Interviewer: The target is an HTH tetR-type domain-containing protein from Spirochaetota, possibly just one domain of it: MKRAIGDDQKTRRRLDIIESAKALLSERDFESVTLTEVASRLGLVKGTLYQYFPTKEALALEVLERETGLWLEDLGRELEANPVRSNGDLAGALAASLAQRPLVVSLFSIVHIRLEKNLSPERLVAFKLKSAEALESGSDLLESSWPPLAGKGKETILAFYGLAIGIGHLTEHSASIETALKTPGLEVFRLDFGTQLRKTMTWLLEGIISQGSGR

The starting binder is a nanobody: QVQLQESGGGLVQAGGSLRLTCALSERIPLNFAMGWFRQPPGKEREFVASLRLASGSTHYTDSVKGRFTISRDNAENTLYLQMNSLKTEDTAVYYCAASLFAFRGGEEDYSYWGQGTQVTVSS

Computed backbone of the complex, before any changes:
Amino acid sequence: MKRAIGDDQKTRRRLDIIESAKALLSERDFESVTLTEVASRLGLVKGTLYQYFPTKEALALEVLERETGLWLEDLGRELEANPVRSNGDLAGALAASLAQRPLVVSLFSIVHIRLEKNLSPERLVAFKLKSAEALESGSDLLESSWPPLAGKGKETILAFYGLAIGIGHLTEHSASIETALKTPGLEVFRLDFGTQLRKTMTWLLEGIISQGSGR
Amino acid sequence: QVQLQESGGGLVQAGGSLRLTCALSERIPLNFAMGWFRQPPGKEREFVASLRLASGSTHYTDSVKGRFTISRDNAENTLYLQMNSLKTEDTAVYYCAASLFAFRGGEEDYSYWGQGTQVTVSS
Repeated sequence: MKRAIGDDQKTRRRLDIIESAKALLSERDFESVTLTEVASRLGLVKGTLYQYFPTKEALALEVLERETGLWLEDLGRELEANPVRSNGDLAGALAASLAQRPLVVSLFSIVHIRLEKNLSPERLVAFKLKSAEALESGSDLLESSWPPLAGKGKETILAFYGLAIGIGHLTEHSASIETALKTPGLEVFRLDFGTQLRKTMTWLLEGIISQGSGR
Repeated sequence: QVQLQESGGGLVQAGGSLRLTCALSERIPLNFAMGWFRQPPGKEREFVASLRLASGSTHYTDSVKGRFTISRDNAENTLYLQMNSLKTEDTAVYYCAASLFAFRGGEEDYSYWGQGTQVTVSS
């Protein structure tokens, strides 16, 4: 049971709005999605939607928060089912988990430069507190899954987050860019998100762990 | 899908003790936290206590700190709330919940909920 006991139609509508926004954000980039469009898919007028979310930035952050939770829950189940035996195993699981979630990667790529700028102070603090909990959750998961990371979970998950953003930018291509990159001689720019993230994260783990082992 | 079931509620005199139990239908990942919420008569549901499964770290709302203890039995897949020195203000329906975001304390952050158990503290 995902909700508190008893029906709350306001809570259901809030979730429906988040799901409608998720669907649109999965189809199109953030700038092209409008609150009117989200409302229209639910048979709501924009004014009703505004009572729940004052801006599309606030709504996109709620989508990201929910999807981050689903990501971390699924990652936890995956690592429990498939015990980590090496840095490569962990890097592979981490990279694959985000490669399967392009919306999460897309929103991570714009959260700090686009989404946070227009939040009320109260919403910004709330979002940052949820971000801190996500770091704790990821840290707990890494340290429990891979003993060499004991005491290093937070710095590792934060570094992974930074790598995912940077590699997301490097691998995000418009149709015109993808066409241009088919030109012979441009192969070096044809990066795959999952492959590049796994490779780079493996190197990072080796560095993080060897840093501790020098003691 | 994980199902949560509370038990152990009832009527108790002020100053008394109760132990609430939350049984989980299956294991949940270690990166989850578990918690207790309560809904006093005529009020909104409020956070009581939480436990991070991986670290064992706990958090309590101020009004129960020192009187309530949250704990877990990993072998039995069970969460407990030991409630000592009960006050009439502790009268509420108590809910067990699980979340990745227990620190935030908001109901919307909890993914799995029990149906609640009534605790009544008489003077």

How does it sit?

Designer: All structures and outcomes here are computed, with none confirmed by measurement. Numbering runs sequentially along each chain.

The nanobody lies across a helical surface rich in acidic residues. In CDR1, N31 hydrogen-bonds to target S137 and the backbone of L72. In CDR2, R52 forms a salt bridge with target E133. In CDR3, L100 and F101 cover target G69 and its surroundings, while D109 pairs with target K130.

Interviewer: Does the first trial, R52A with A54S, improve the fit?

Designer: No, predicted binding worsens greatly, and no reliable pose emerges. Binder R52 paired with target E133 and lay against E136, while A54 touched D140. Losing a positive charge among these acids is a plausible cause, but this trial cannot separate the changes.

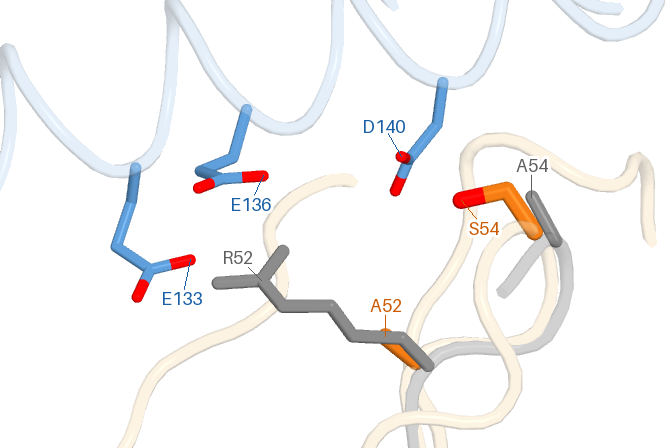
R52A and A54S laid onto the earlier pose near target E133, E136 and D140, with old side chains gray, new ones orange and target residues blue. Here and below, any dashes link polar atoms that lie close in one sampled model; a bond that most other predictions lack is treated as absent in the text.

Interviewer: Would S99G with L100A leave predicted binding unaffected?

Designer: No, it is predicted to rise, and this becomes the running best. CDR3 position 99 makes no lasting contact either way. Compared with leucine, A100 gives up target G69, keeps L72 and E73, and adds a backbone hydrogen bond to S137. Binder S111 also gains a hydrogen bond to target E73. Smaller residues may let the loop settle closer, though neither change can be credited alone.

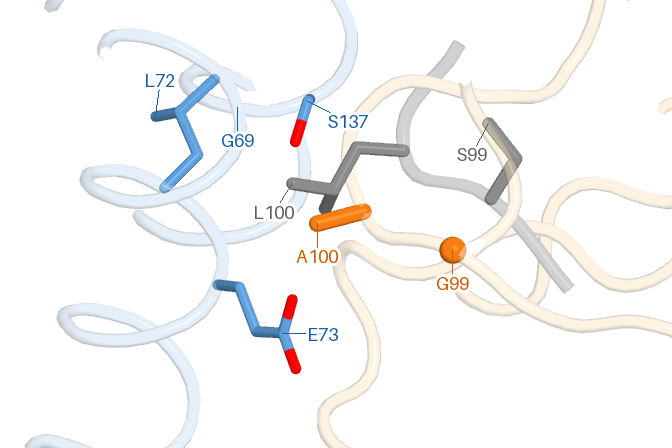
L100A and S99G near target G69, L72, E73 and S137.

Interviewer: Would skipping N31F mean missing a better predicted binder?

Designer: No, predicted binding falls sharply, with no dependable pose. Asparagine's small amide hydrogen-bonds to the target between L72 and S137, which a phenyl ring cannot do.

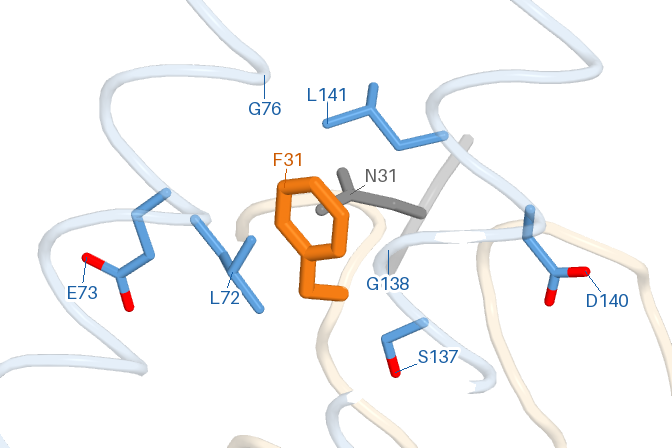
N31F near target L72, S137 and L141.

Interviewer: Relative to the running best, would A33V be expected to raise or lower binding?

Designer: Neither, the prediction suggests. This CDR1 position makes no stable contact with the target as alanine or valine, so the extra bulk has little to engage.

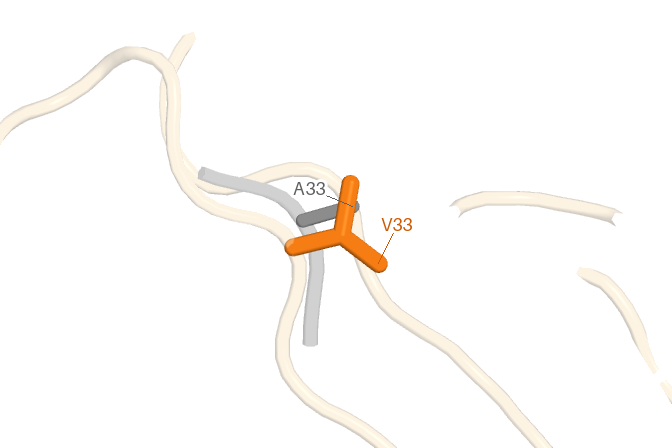
A33V, with no target residue close enough to draw.

Interviewer: Would R52K with F101K tighten or loosen the modelled grip?

Designer: Loosen it, the prediction says. Binder K52 pairs with target E136 and D140 instead of E133. K101 gains a salt bridge to target E65 but loses phenylalanine's contact with K130, and binder Y112 loses its hydrogen bond to E73. New salt bridges need not compensate for disturbed contacts, though either change could be responsible.

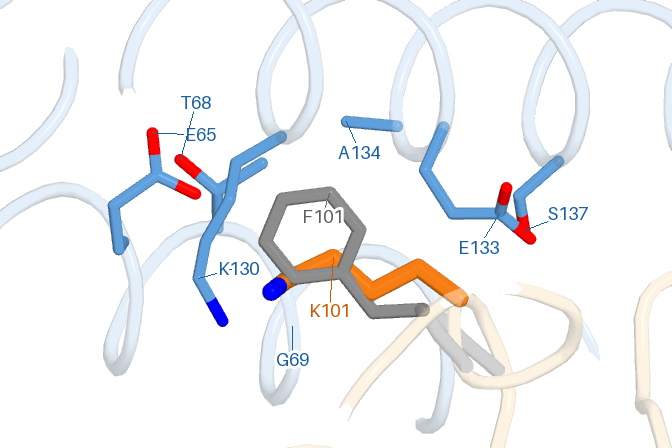
F101K near target E65, G69, K130, E133 and A134.

Interviewer: Does L30Y with F103S make a better match?

Designer: No, modelled binding is far worse, and the pose becomes uncertain. L30 in CDR1 touched target S144, and F103 in CDR3 rested against E133. One position gains bulk while the other loses a ring, and their effects cannot be separated.

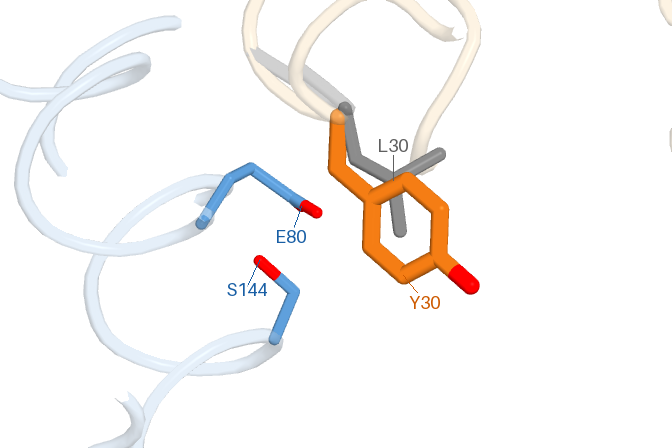
L30Y near target E80 and S144.

Interviewer: Would computed binding stay the same with R52Y?

Designer: No, a large drop is predicted, with no convincing placement. Tyrosine is large and can hydrogen-bond, but it lacks the charge to pair with target E133, so size alone seems insufficient.

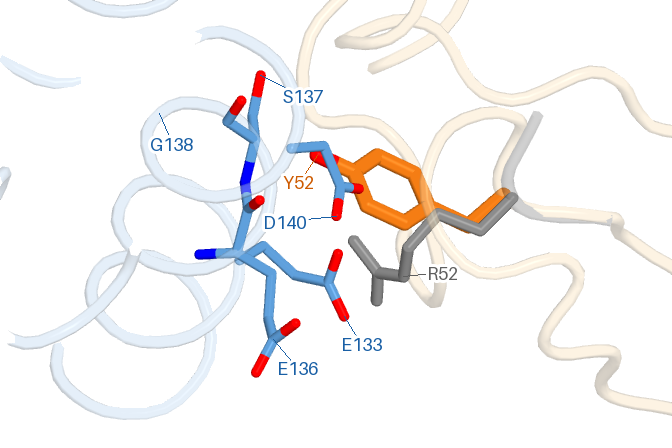
R52Y laid onto the earlier pose near target E133, E136 and D140.

Interviewer: Would leaving out E107A forfeit a gain?

Designer: No, predicted binding is about the same. In CDR3, E107 formed a salt bridge with target R3, whereas alanine holds no contact. That pairing, away from the main helical site, apparently contributes little.

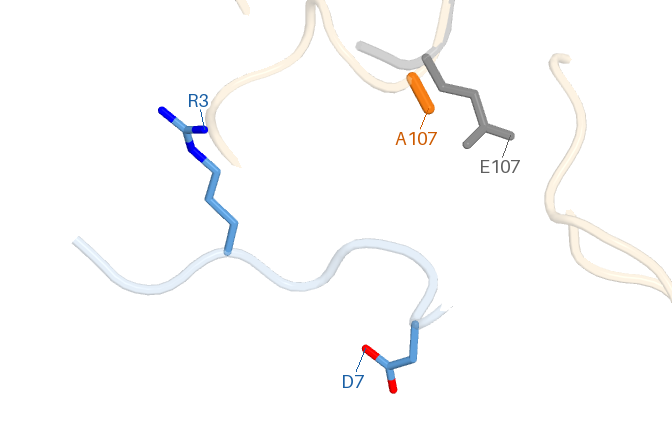
E107A near target R3 and D7.

Interviewer: Which way would E108D with Y112T be expected to move binding?

Designer: Neither way appreciably, by prediction, although the pose shifts. Binder position 108 trades a faint contact with target K130 for faint ones with T11 and R14. Y112 hydrogen-bonded to target E73 and R77, while threonine only grazes R77. The contacts don't explain why that loss costs so little.

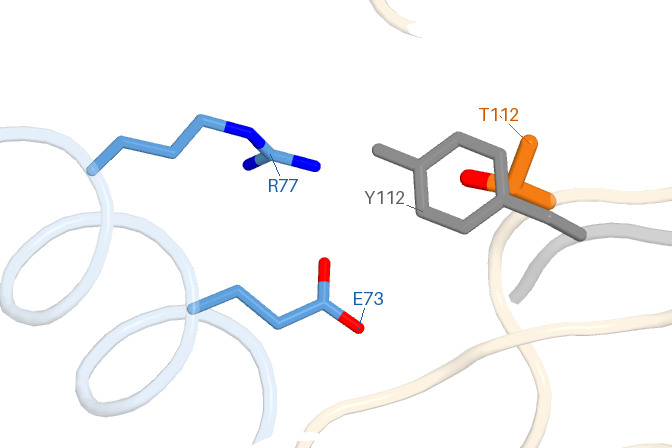
Y112T near target E73 and R77.

Interviewer: Would R52Q strengthen or weaken the modelled hold?

Designer: The prediction is a much weaker hold, without a trustworthy pose. Glutamine is polar and fairly long, but neutral. Together with the tyrosine result, this suggests the salt bridge to target E133 matters.

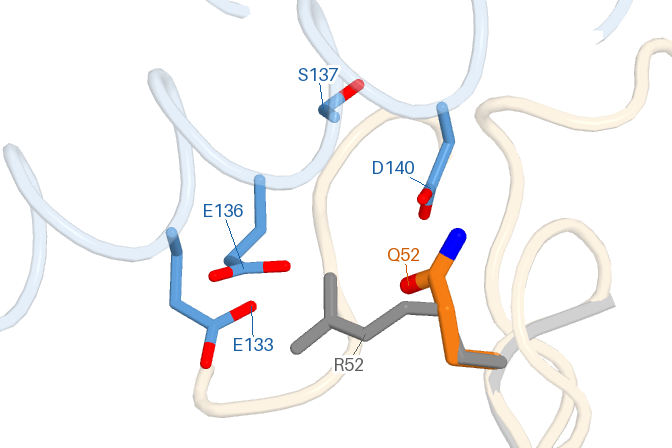
R52Q laid onto the earlier pose near target E133, E136 and D140.

Interviewer: Does F101I improve complementarity?

Designer: Yes, predicted binding improves, and this becomes the running best. Isoleucine keeps contact with target G69, K130, E133 and A134, giving up E65. Binder D109 now nestles against target K130, while Y112 lets go of E73. A compact, branched hydrophobic side chain may suit this patch better than a ring.

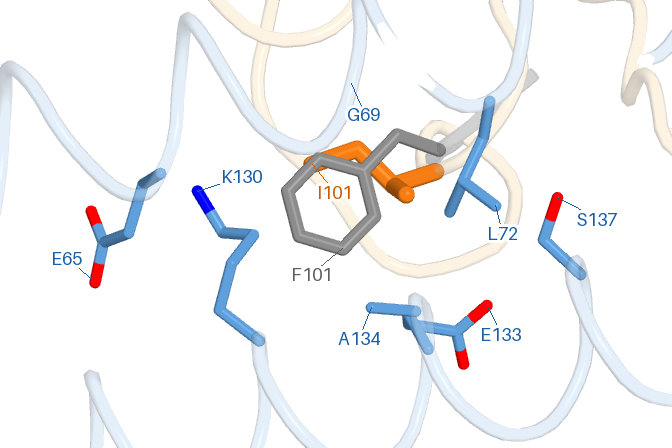
F101I near target G69, K130, E133 and A134.

Interviewer: Would N31F with S57R leave predicted binding where it is?

Designer: No, it is expected to drop steeply. In CDR2, S57 had no lasting contact, whereas R57 forms salt bridges with target E133 and E136. F31 touches target L72, G76, D140 and L141, but asparagine's side-chain hydrogen bonds are gone, and binder P29 and L30 lose their contacts. The earlier N31F result points to that change as the cause.

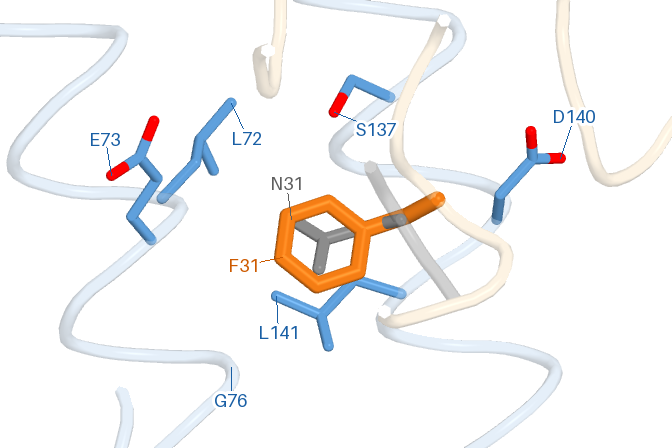
N31F near target L72, G76, S137, D140 and L141.

Interviewer: Would passing over S57R alone mean missing an improvement?

Designer: No, computed binding is about level. R57 again pairs with target E133 and E136, and binder R52 gains D140, but binder I101 and R104 lose contact with E133. Gains and losses may cancel.

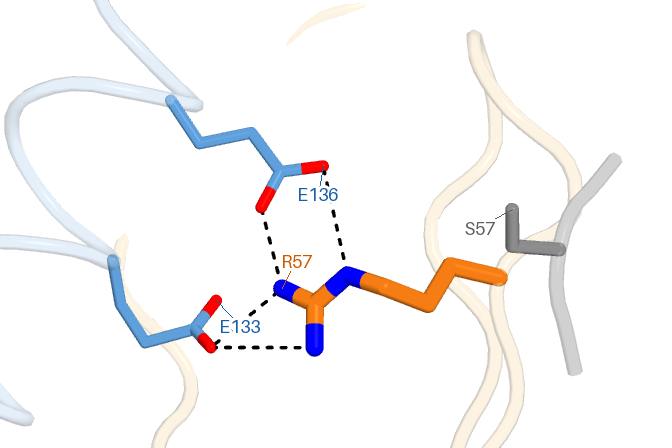
S57R near target E133 and E136.

Interviewer: On this running best, would N31F alone be predicted to raise or lower binding?

Designer: It is predicted to lower it greatly. The ring touches target L72, G76, S137, D140 and L141 without hydrogen-bonding. Binder P29 again parts from target G76 and R77, and L30 from S144. The ring seems to displace CDR1, and N31F is enough to account for the drop seen alongside S57R.

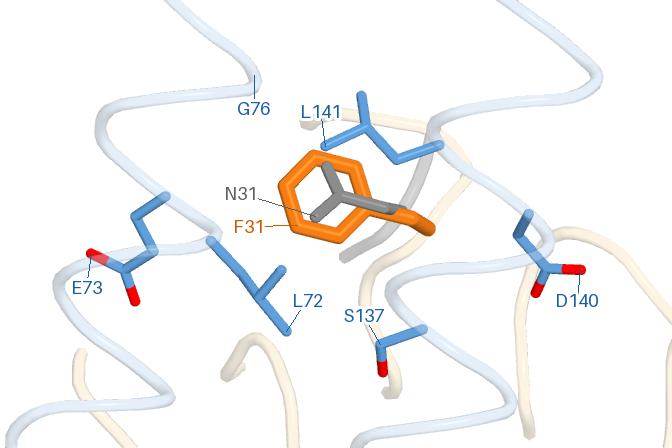
N31F near target L72, G76, S137, D140 and L141.

Interviewer: Would E108T be expected to tighten or loosen the grip?

Designer: Neither is predicted. Binder E108, which in this design forms a salt bridge with target K130, gives way to a threonine touching L15. Neighboring binder D109 also pairs with K130, which may make that bridge dispensable.

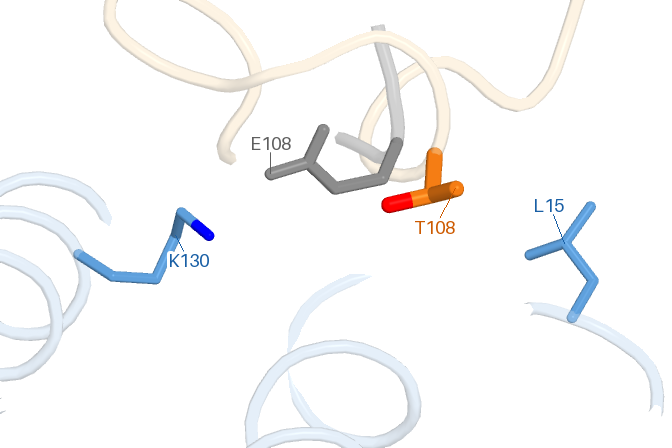
E108T near target L15 and K130.

Interviewer: Does L30F improve the fit?

Designer: No, predicted binding worsens. Phenylalanine touches target S144 just as leucine did, but the pose shifts. The ring may be awkward to accommodate, which also fits the trial containing L30Y, though the contacts alone don't explain it.

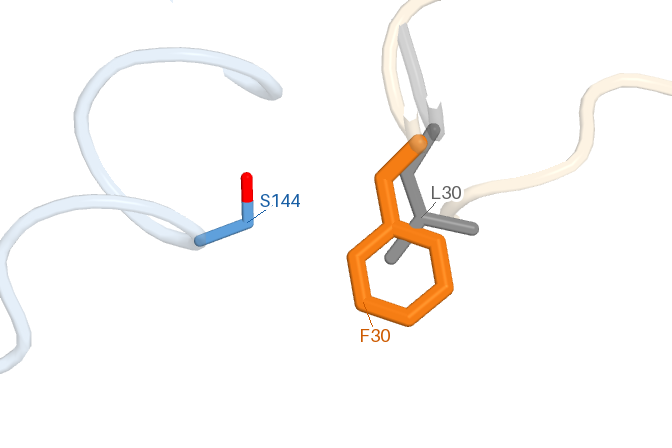
L30F near target S144.

Interviewer: Which design comes out best overall?

Designer: The one carrying S99G, L100A and F101I. It is predicted to bind far better than the start, with moderate confidence in its interface. Its sequence is: QVQLQESGGGLVQAGGSLRLTCALSERIPLNFAMGWFRQPPGKEREFVASLRLASGSTHYTDSVKGRFTISRDNAENTLYLQMNSLKTEDTAVYYCAAGAIAFRGGEEDYSYWGQGTQVTVSS

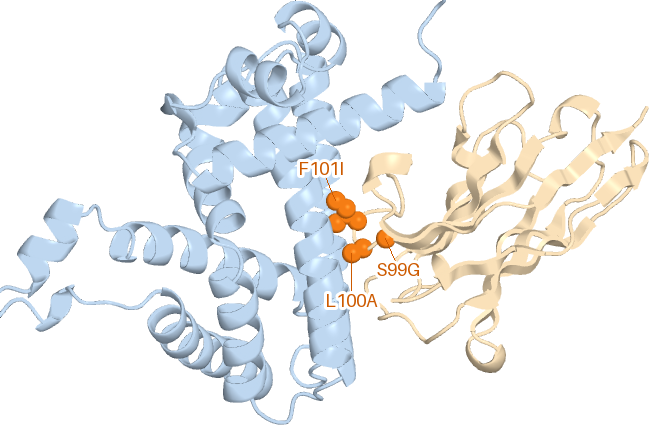
The final complex, with the target pale blue, the binder pale orange and side chains that differ from the start as orange spheres.

Interviewer: What does this target want from a binder?

Designer: The predictions favor a small hydrogen-bonding asparagine at binder position 31, between target L72 and S137, and arginine at 52, facing E133. In CDR3, they favor glycine and alanine together at 99 and 100, with the alanine against target L72 and E73, followed by a compact hydrophobic isoleucine at 101 over G69 and A134.

They argue against aromatic rings at binder positions 30 and 31, neutral replacements at 52, and lysines together at 52 and 101. Positions 33, 57, 107 and 108 tolerate the changes tried, and an extra salt bridge brings no assured gain in predicted binding.